Designing a minibinder against a GNAT family acetyltransferase

Let us begin with a tyrosine. It sits on a strand of our target, an N-acetylglutamate synthase-like GNAT family acetyltransferase from Pseudomonadota, on a surface it shares with an acidic loop and several nonpolar side chains.

Here is the target: MEVLENQKEFLDDFIHLNEEWITTYFELEAADHALAENPFKIIEDGGYIFSLASNDRVHGVCSLFYEEDGVFELARMAVSPYSQGKGYGNKLIEAALSKLSEIGAKRVYLVSNTKLKPAIELYKKYGFNTIFEGQHPMYSRANIVMSRNVS

And here is the starting minibinder, 64 residues long: MTTKEQIEKVVKEKGKKGYTFLFAQNVDDPNAEDDPDYLDFLIFFKKGGKAVPVIVKLKKDANQ

The two are predicted to dock like this:
């Protein structure tokens, strides 16, 4: 089982895994629809999509959106419900951070919700610190921004 | 230059790249070096249907 990057054959799984957990706890928003219409744009813009897969089954995904000036957003983390509790979120974050170090990125941030306590604890474990807590200007499901330097 | 004027300059520069200003707020950035002459600001921008947070260091006005 390996973390693979930018695999075009997994783009549908990337969208479906994300929509599955979002619709379980929240509602899809304009940004989710835009992503579903063209997920390859993440890669075209200099970002990365990571997939944890074995035997054509995708167990989890995440992405790095490129912003500018060496800054990325860690986003769209989703682990299949059938694959929970196996450390797959750790593997995905480790792969993303390793890529950021490899390419000489400066900083990575993420946007989340404080009620997602296991996710927040996972991000803290990998060195993310809260830099803003409050109503996100566009996403109703988000109220926290966390960040870390890449090194 | 005042903090407001510095923010306006950042907003103008980002506007050239297609960013629209949403708001700015003084924050404590634990990832940054502690420098008593500077403030950390979080500025949210909108670009391509996405809100993008940017952290900037702004110099305090020594005479204010």
């Amino acid at each position: 089982m390996e973390v693979l990057e930018n695999q075009k054959e997994f783009l549908d799984d990337f969208i479906h895994l994300n929509e599955e957990w979002i619709t379980t706890y929240f509602e899809l928003e304009a940004a989710d629809h835009a992503l579903a219409e063209n997920p390859f744009k993440i890669i075209e813009d200099g970002g990365y999509i990571f997939s944890l897969a074995s035997n054509d089954r995708v167990h989890g995904v995440c992405s790095l959106f490129y912003e500018e000036d060496g800054v990325f957003e860690l986003a769209r983390m989703a682990v299949s419900p059938y694959s929970q509790g196996k450390g797959y979120g750790n593997k995905l974050i480790e792969a993303a951070l390793s890529k950021l170090s490899e390419i000489g990125a400066k900083r990575v941030y993420l946007v989340s919700n404080t009620k997602l306590k296991p996710a927040i604890e996972l991000y803290k474990k990998y060195g993310f610190n809260t830099i803003f807590e409050g109503q996100h200007p566009m996403y109703s499901r988000a109220n926290i921004v966390m960040s870390r330097n890449v090194s | 230059m005042t903090t407001k004027e510095q923010i306006e300059k950042v907003v103008k520069e980002k506007g050239k790249k297609g960013y629209t200003f949403l708001f700015a707020q003084n924050v404590d950035d634990p990832n940054a070096e502690d420098d008593p002459d500077y403030l950390d600001f979080l500025i949210f921008f909108k670009k391509g249907g996405k809100a993008v947070p940017v952290i900037v260091k702004l110099k305090k006005d020594a005479n204010q």

However plausible they look, all these structures and binding effects are computed, and none is measured. Each candidate is built from the best design so far, the incumbent, and compared with it.

We start in a binder loop. According to the structural model, N31S leaves binding to the target essentially unaffected. Neither the starting design nor this candidate can be placed reliably on the target, so we have no contacts to interpret. Asn31 stays.

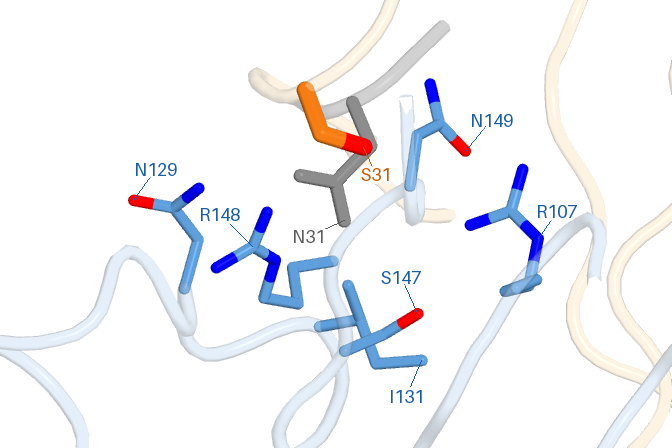
N31S, with the old side chain in gray, the new one in orange, and target residues including Asn129, Arg148 and Asn149 in blue. Throughout, dashed lines are the polar contacts of just the one model drawn; the text follows the consensus of the predictions, so the two can differ.

My prediction is that K14E, in the binder's first helix, leaves binding about unchanged. The charge is reversed, but the binder's placement remains uncertain, and we keep Lys14.

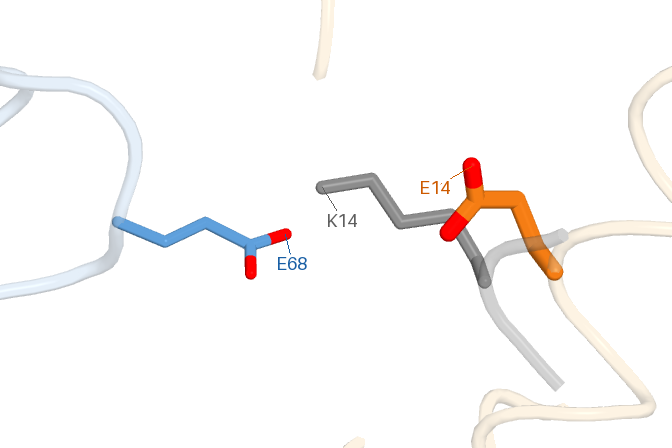
K14E beside the target's Glu68.

Next, L42R on the binder's second strand: predicted binding down against the incumbent. A long, charged side chain may be a poor replacement for a nonpolar one here, though without a dependable pose that is only an inference. Leu42 stays.

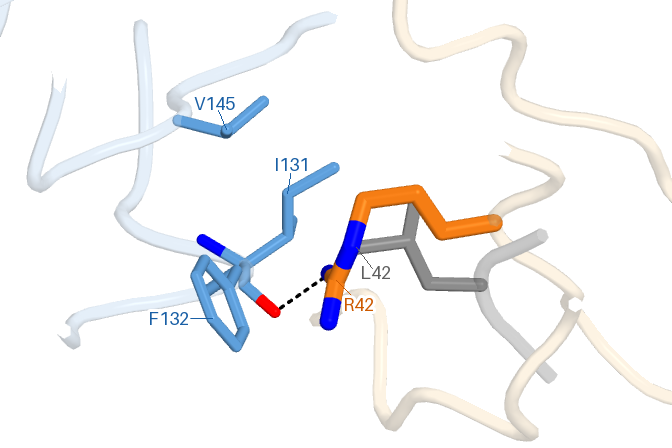
L42R with the target's Ile131, Phe132 and Val145.

Once Y19K+I55F is made, the modelled interaction is strengthened, and the binder now has a well-defined pose. Its Lys19, in a loop, forms a salt bridge with the target's Glu68. Its Phe55, on the third strand, rests against the target's Arg107, Ile131, Ser147 and Tyr109, our opening tyrosine. Both pairings make chemical sense, but they arrive together, so I cannot divide the credit. This candidate becomes the incumbent.

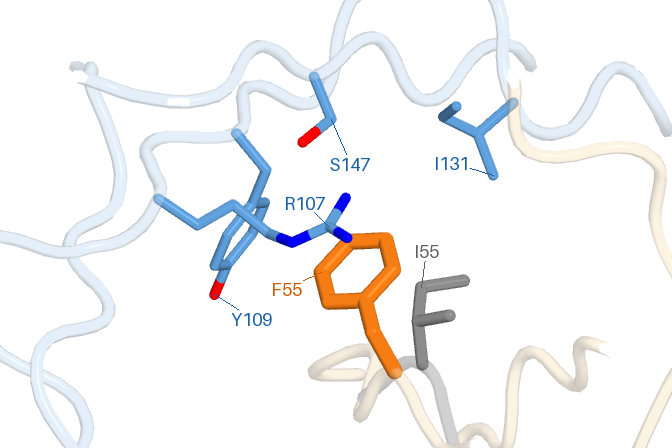
I55F among the target's Arg107, Tyr109, Ile131 and Ser147.

By the model's account, F55Y decreases binding. Where the binder's Phe55 lay against the target's strands, adding one hydroxyl leaves the whole pose uncertain. Perhaps that polar group lacks room or a hydrogen-bonding partner. We keep the phenylalanine.

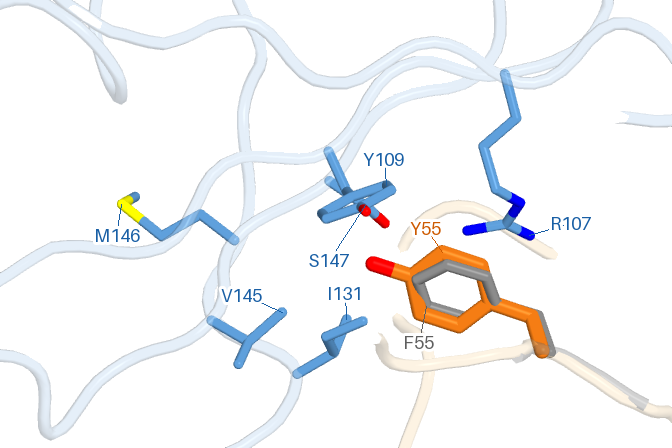
F55Y with target residues including Arg107, Tyr109 and Ser147.

I expect that K50R, also on the third strand, strengthens binding. The binder's lysine pairs with the target's Glu67 and Glu73; the arginine retains the Glu73 bridge and leans on the target's Phe65. Its flat guanidinium group may suit a spot that is both acidic and aromatic. Although the binder's Phe44 and Phe55 lose contact with the target's Phe132 and Ser147, respectively, Arg50 is carried forward.

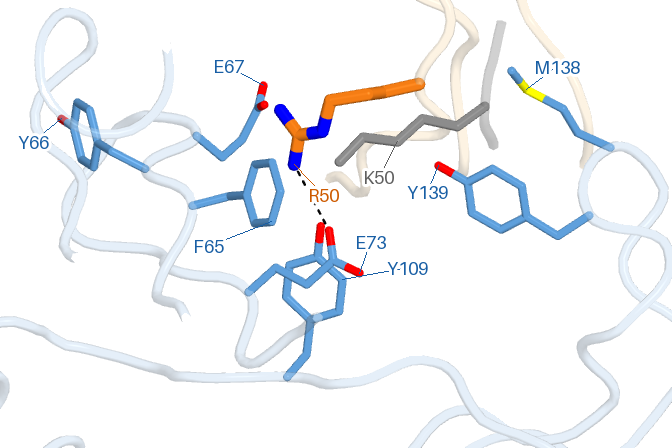
K50R with target residues including Phe65, Glu67 and Glu73.

Now F23K on the binder's first strand: computed binding sharply up against the incumbent. The phenylalanine touches the target's Phe132 and Pro137, and the lysine only Pro137. But the binder's Phe44 now reaches both, and its Phe55 regains the target's Ser147. I infer that removing one ring lets another settle into place. Lys23 joins the incumbent.

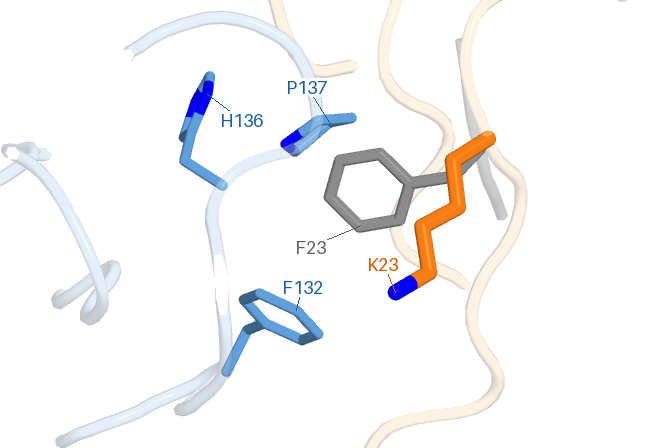
F23K beside the target's Phe132, His136 and Pro137.

With K19Y+F55Y in place, the predicted interaction is badly undermined. At binder position 19, the salt bridge to the target's Glu68 becomes a hydrogen bond. At 55, packing against the target's Arg107, Tyr109 and Ser147 dwindles to a graze of Arg107. The binder's Asp29 also loses its bridge to that arginine. Either substitution could contribute, and neither is kept.

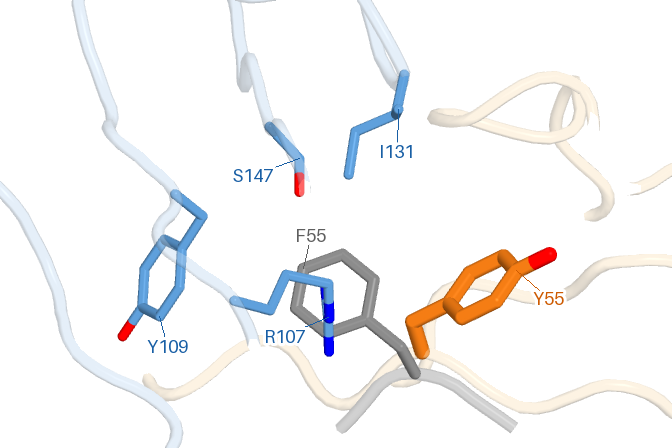
F55Y with the target's Arg107, Tyr109, Ile131 and Ser147.

According to the model, V27L, in a binder loop, greatly decreases binding. Both side chains touch the target's Ile131, but the binder's Asn31 loses its packing against the target's Arg148 and a backbone hydrogen bond with Asn149. Leucine branches farther from the backbone than valine does, which may rearrange the loop. Val27 stays.

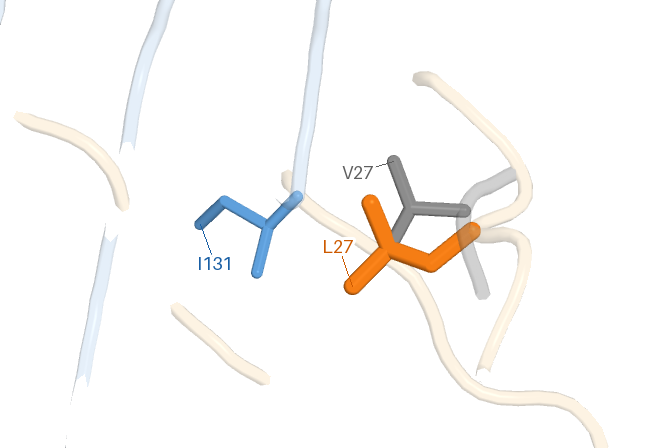
V27L beside the target's Ile131.

My expectation is that D28I+K46N leaves binding much as it is. Binder position 28, in the loop, only brushes the target's Thr130 and Ile131 with either side chain, while position 46, on the second strand, keeps its contact with the target's Met138. Neither substitution is adopted.

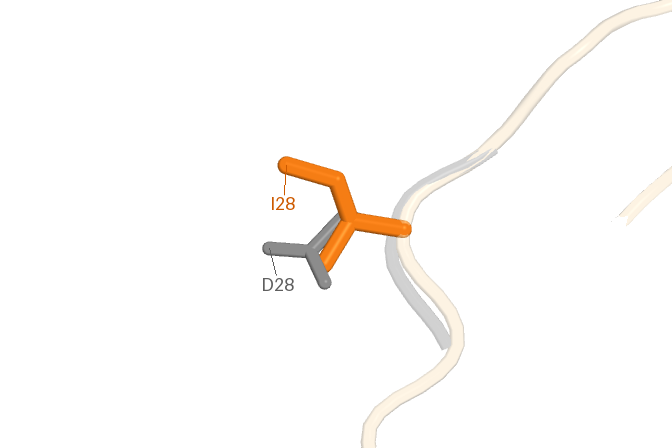
D28I, with no target residue near enough to draw.

Then T3V+A62E on the binder: predicted binding flat. These positions, in the first helix and a terminal loop, make no lasting contact with the target before or after, so the incumbent stands.

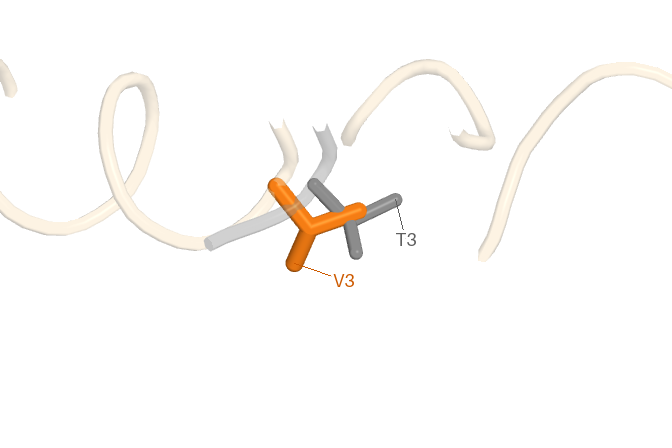
T3V, with no target residue in drawing range.

Once P53I is made, on the third strand, the computed interaction is greatly strengthened. Proline simply rests against the target's Tyr109. Isoleucine keeps that contact, adds a backbone hydrogen bond to Tyr109, and reaches the target's Val145. Proline has no amide hydrogen to donate, so replacing it plausibly helps the strand pair with the target while adding nonpolar surface. The binder's Lys19 also gains a salt bridge with the target's Glu67. We carry Ile53 forward.

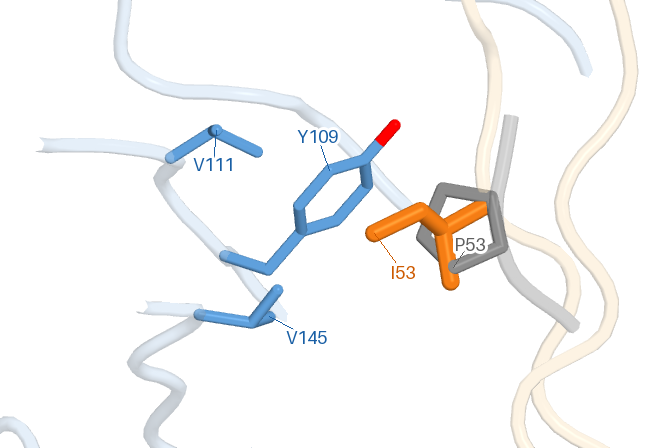
P53I with the target's Tyr109, Val111 and Val145.

The model predicts that K19D+L22R decreases binding substantially. The binder's Lys19 bridges the target's Glu67 and Glu68, whereas Asp19, probably repelled, finds no stable partner. On the first strand, Leu22 lies against the target's Pro137 and Met138, whereas Arg22 meets Phe132. The whole binder shifts, forming new backbone hydrogen bonds with the target's Thr130 and Ile131 that apparently fail to compensate. The two effects cannot be separated, and both substitutions are dropped.

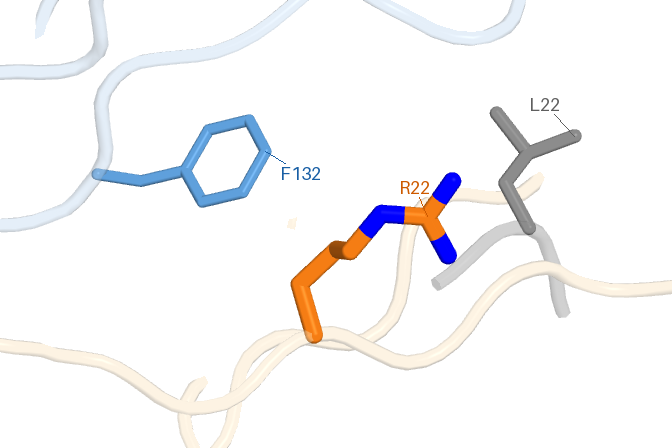
L22R near the target's Phe132, with the old binder laid onto the new pose.

My prediction for V27I is that binding is roughly unchanged. Contact with the target's Ile131 persists. The binder's Asn31 gains hydrogen bonds to the target's Asn129 and Ser147, while its Leu42 loses the target's Val145. Isoleucine shares valine's branching next to the backbone, which may explain why it is tolerated where leucine is not. The incumbent keeps valine.

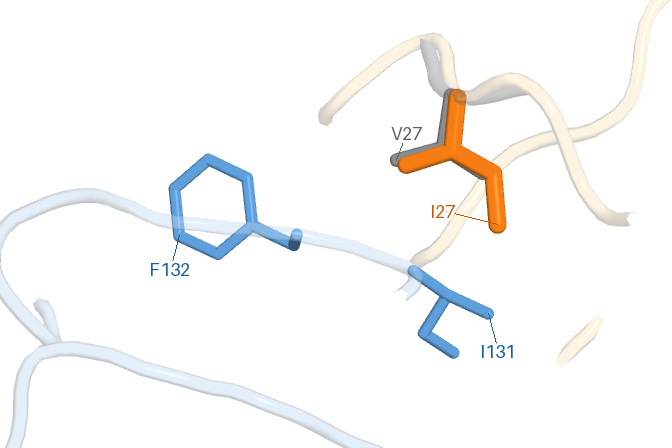
V27I beside the target's Ile131 and Phe132.

L42I on the binder: modelled binding level with the incumbent. Leucine contacts the target's Ile131 and Val145, and isoleucine contacts Phe132 instead. This looks like an even exchange within one nonpolar patch, and Leu42 remains.

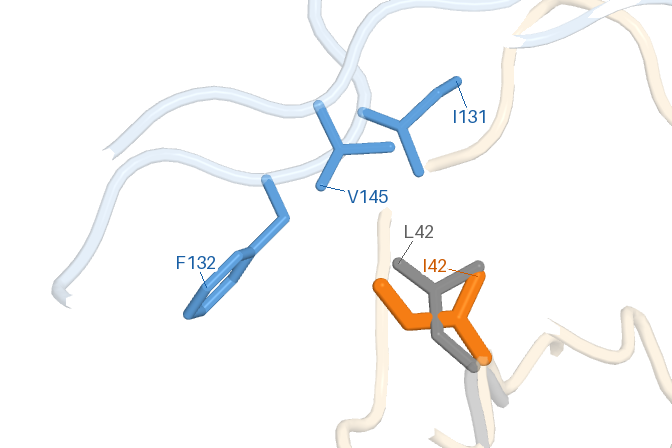
L42I with the target's Ile131, Phe132 and Val145.

When L42Y is made, the predicted interaction is severely undermined. Tyrosine holds on to the target's Ile131 but loses Val145. Farther away, the binder's Lys14, Lys47 and Phe55 lose contacts with the target's Asp69, Glu67 and Ser147, respectively. Taken with arginine and isoleucine, this suggests that position 42 prefers a moderately sized aliphatic side chain. Leucine stays.

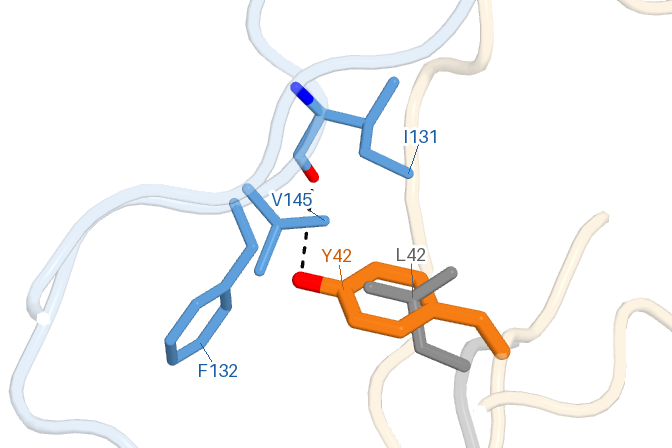
L42Y with the target's Ile131, Phe132 and Val145.

According to the structural model, P30S has little effect on binding. This binder loop proline sits against the target's Asn129 and Ile131, which serine hardly reaches. New hydrogen bonds from the binder's Asn31 to the target's Ser147 and Arg148 may offset the loss. We keep Pro30.

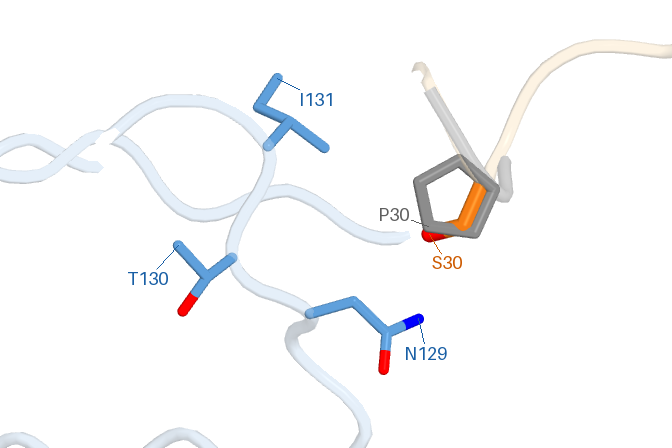
P30S near the target's Asn129, Thr130 and Ile131.

The best design overall therefore carries Y19K+F23K+K50R+P53I+I55F. It is predicted to bind far better than the start, and its interface is modelled with confidence.

Here is its sequence: MTTKEQIEKVVKEKGKKGKTFLKAQNVDDPNAEDDPDYLDFLIFFKKGGRAVIVFVKLKKDANQ

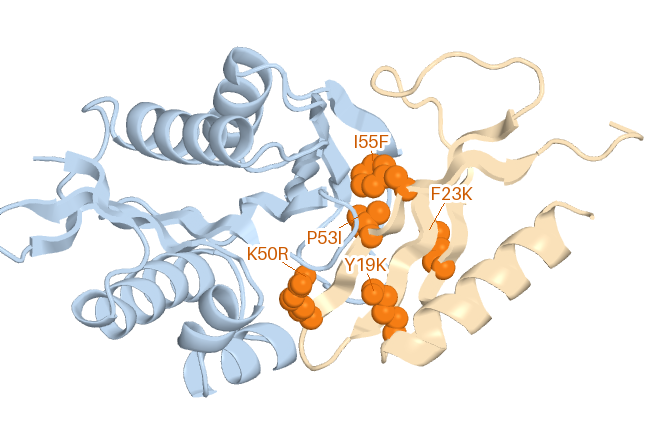
The whole final complex, with the target in pale blue, the binder in pale orange, and side chains that differ from the start as orange spheres.

So what does this target want from a binder? Around its Tyr109, the predictions favor a binder strand offering nonpolar packing and a backbone hydrogen bond: isoleucine over proline at 53, and phenylalanine over tyrosine at 55. Opposite the target's acidic Glu67, Glu68, Asp69 and Glu73, they favor positive charge, supplied by the binder's Lys14, Lys17, Lys19, Lys47 and Arg50, with the arginine also lying against the target's Phe65.

Across the target's Ile131, Phe132, Pro137, Met138 and Val145, shape appears to matter as much as hydrophobicity. The binder's Leu22 and Phe44 cover much of this patch, and the predictions favor valine or isoleucine at 27, leucine or isoleucine at 42, and lysine over phenylalanine at 23. They argue against leucine at 27, against tyrosine or arginine at 42, and against combining an acid at 19 with arginine at 22. Binder positions 3, 28, 30, 46 and 62 look more forgiving, at least for the substitutions tried.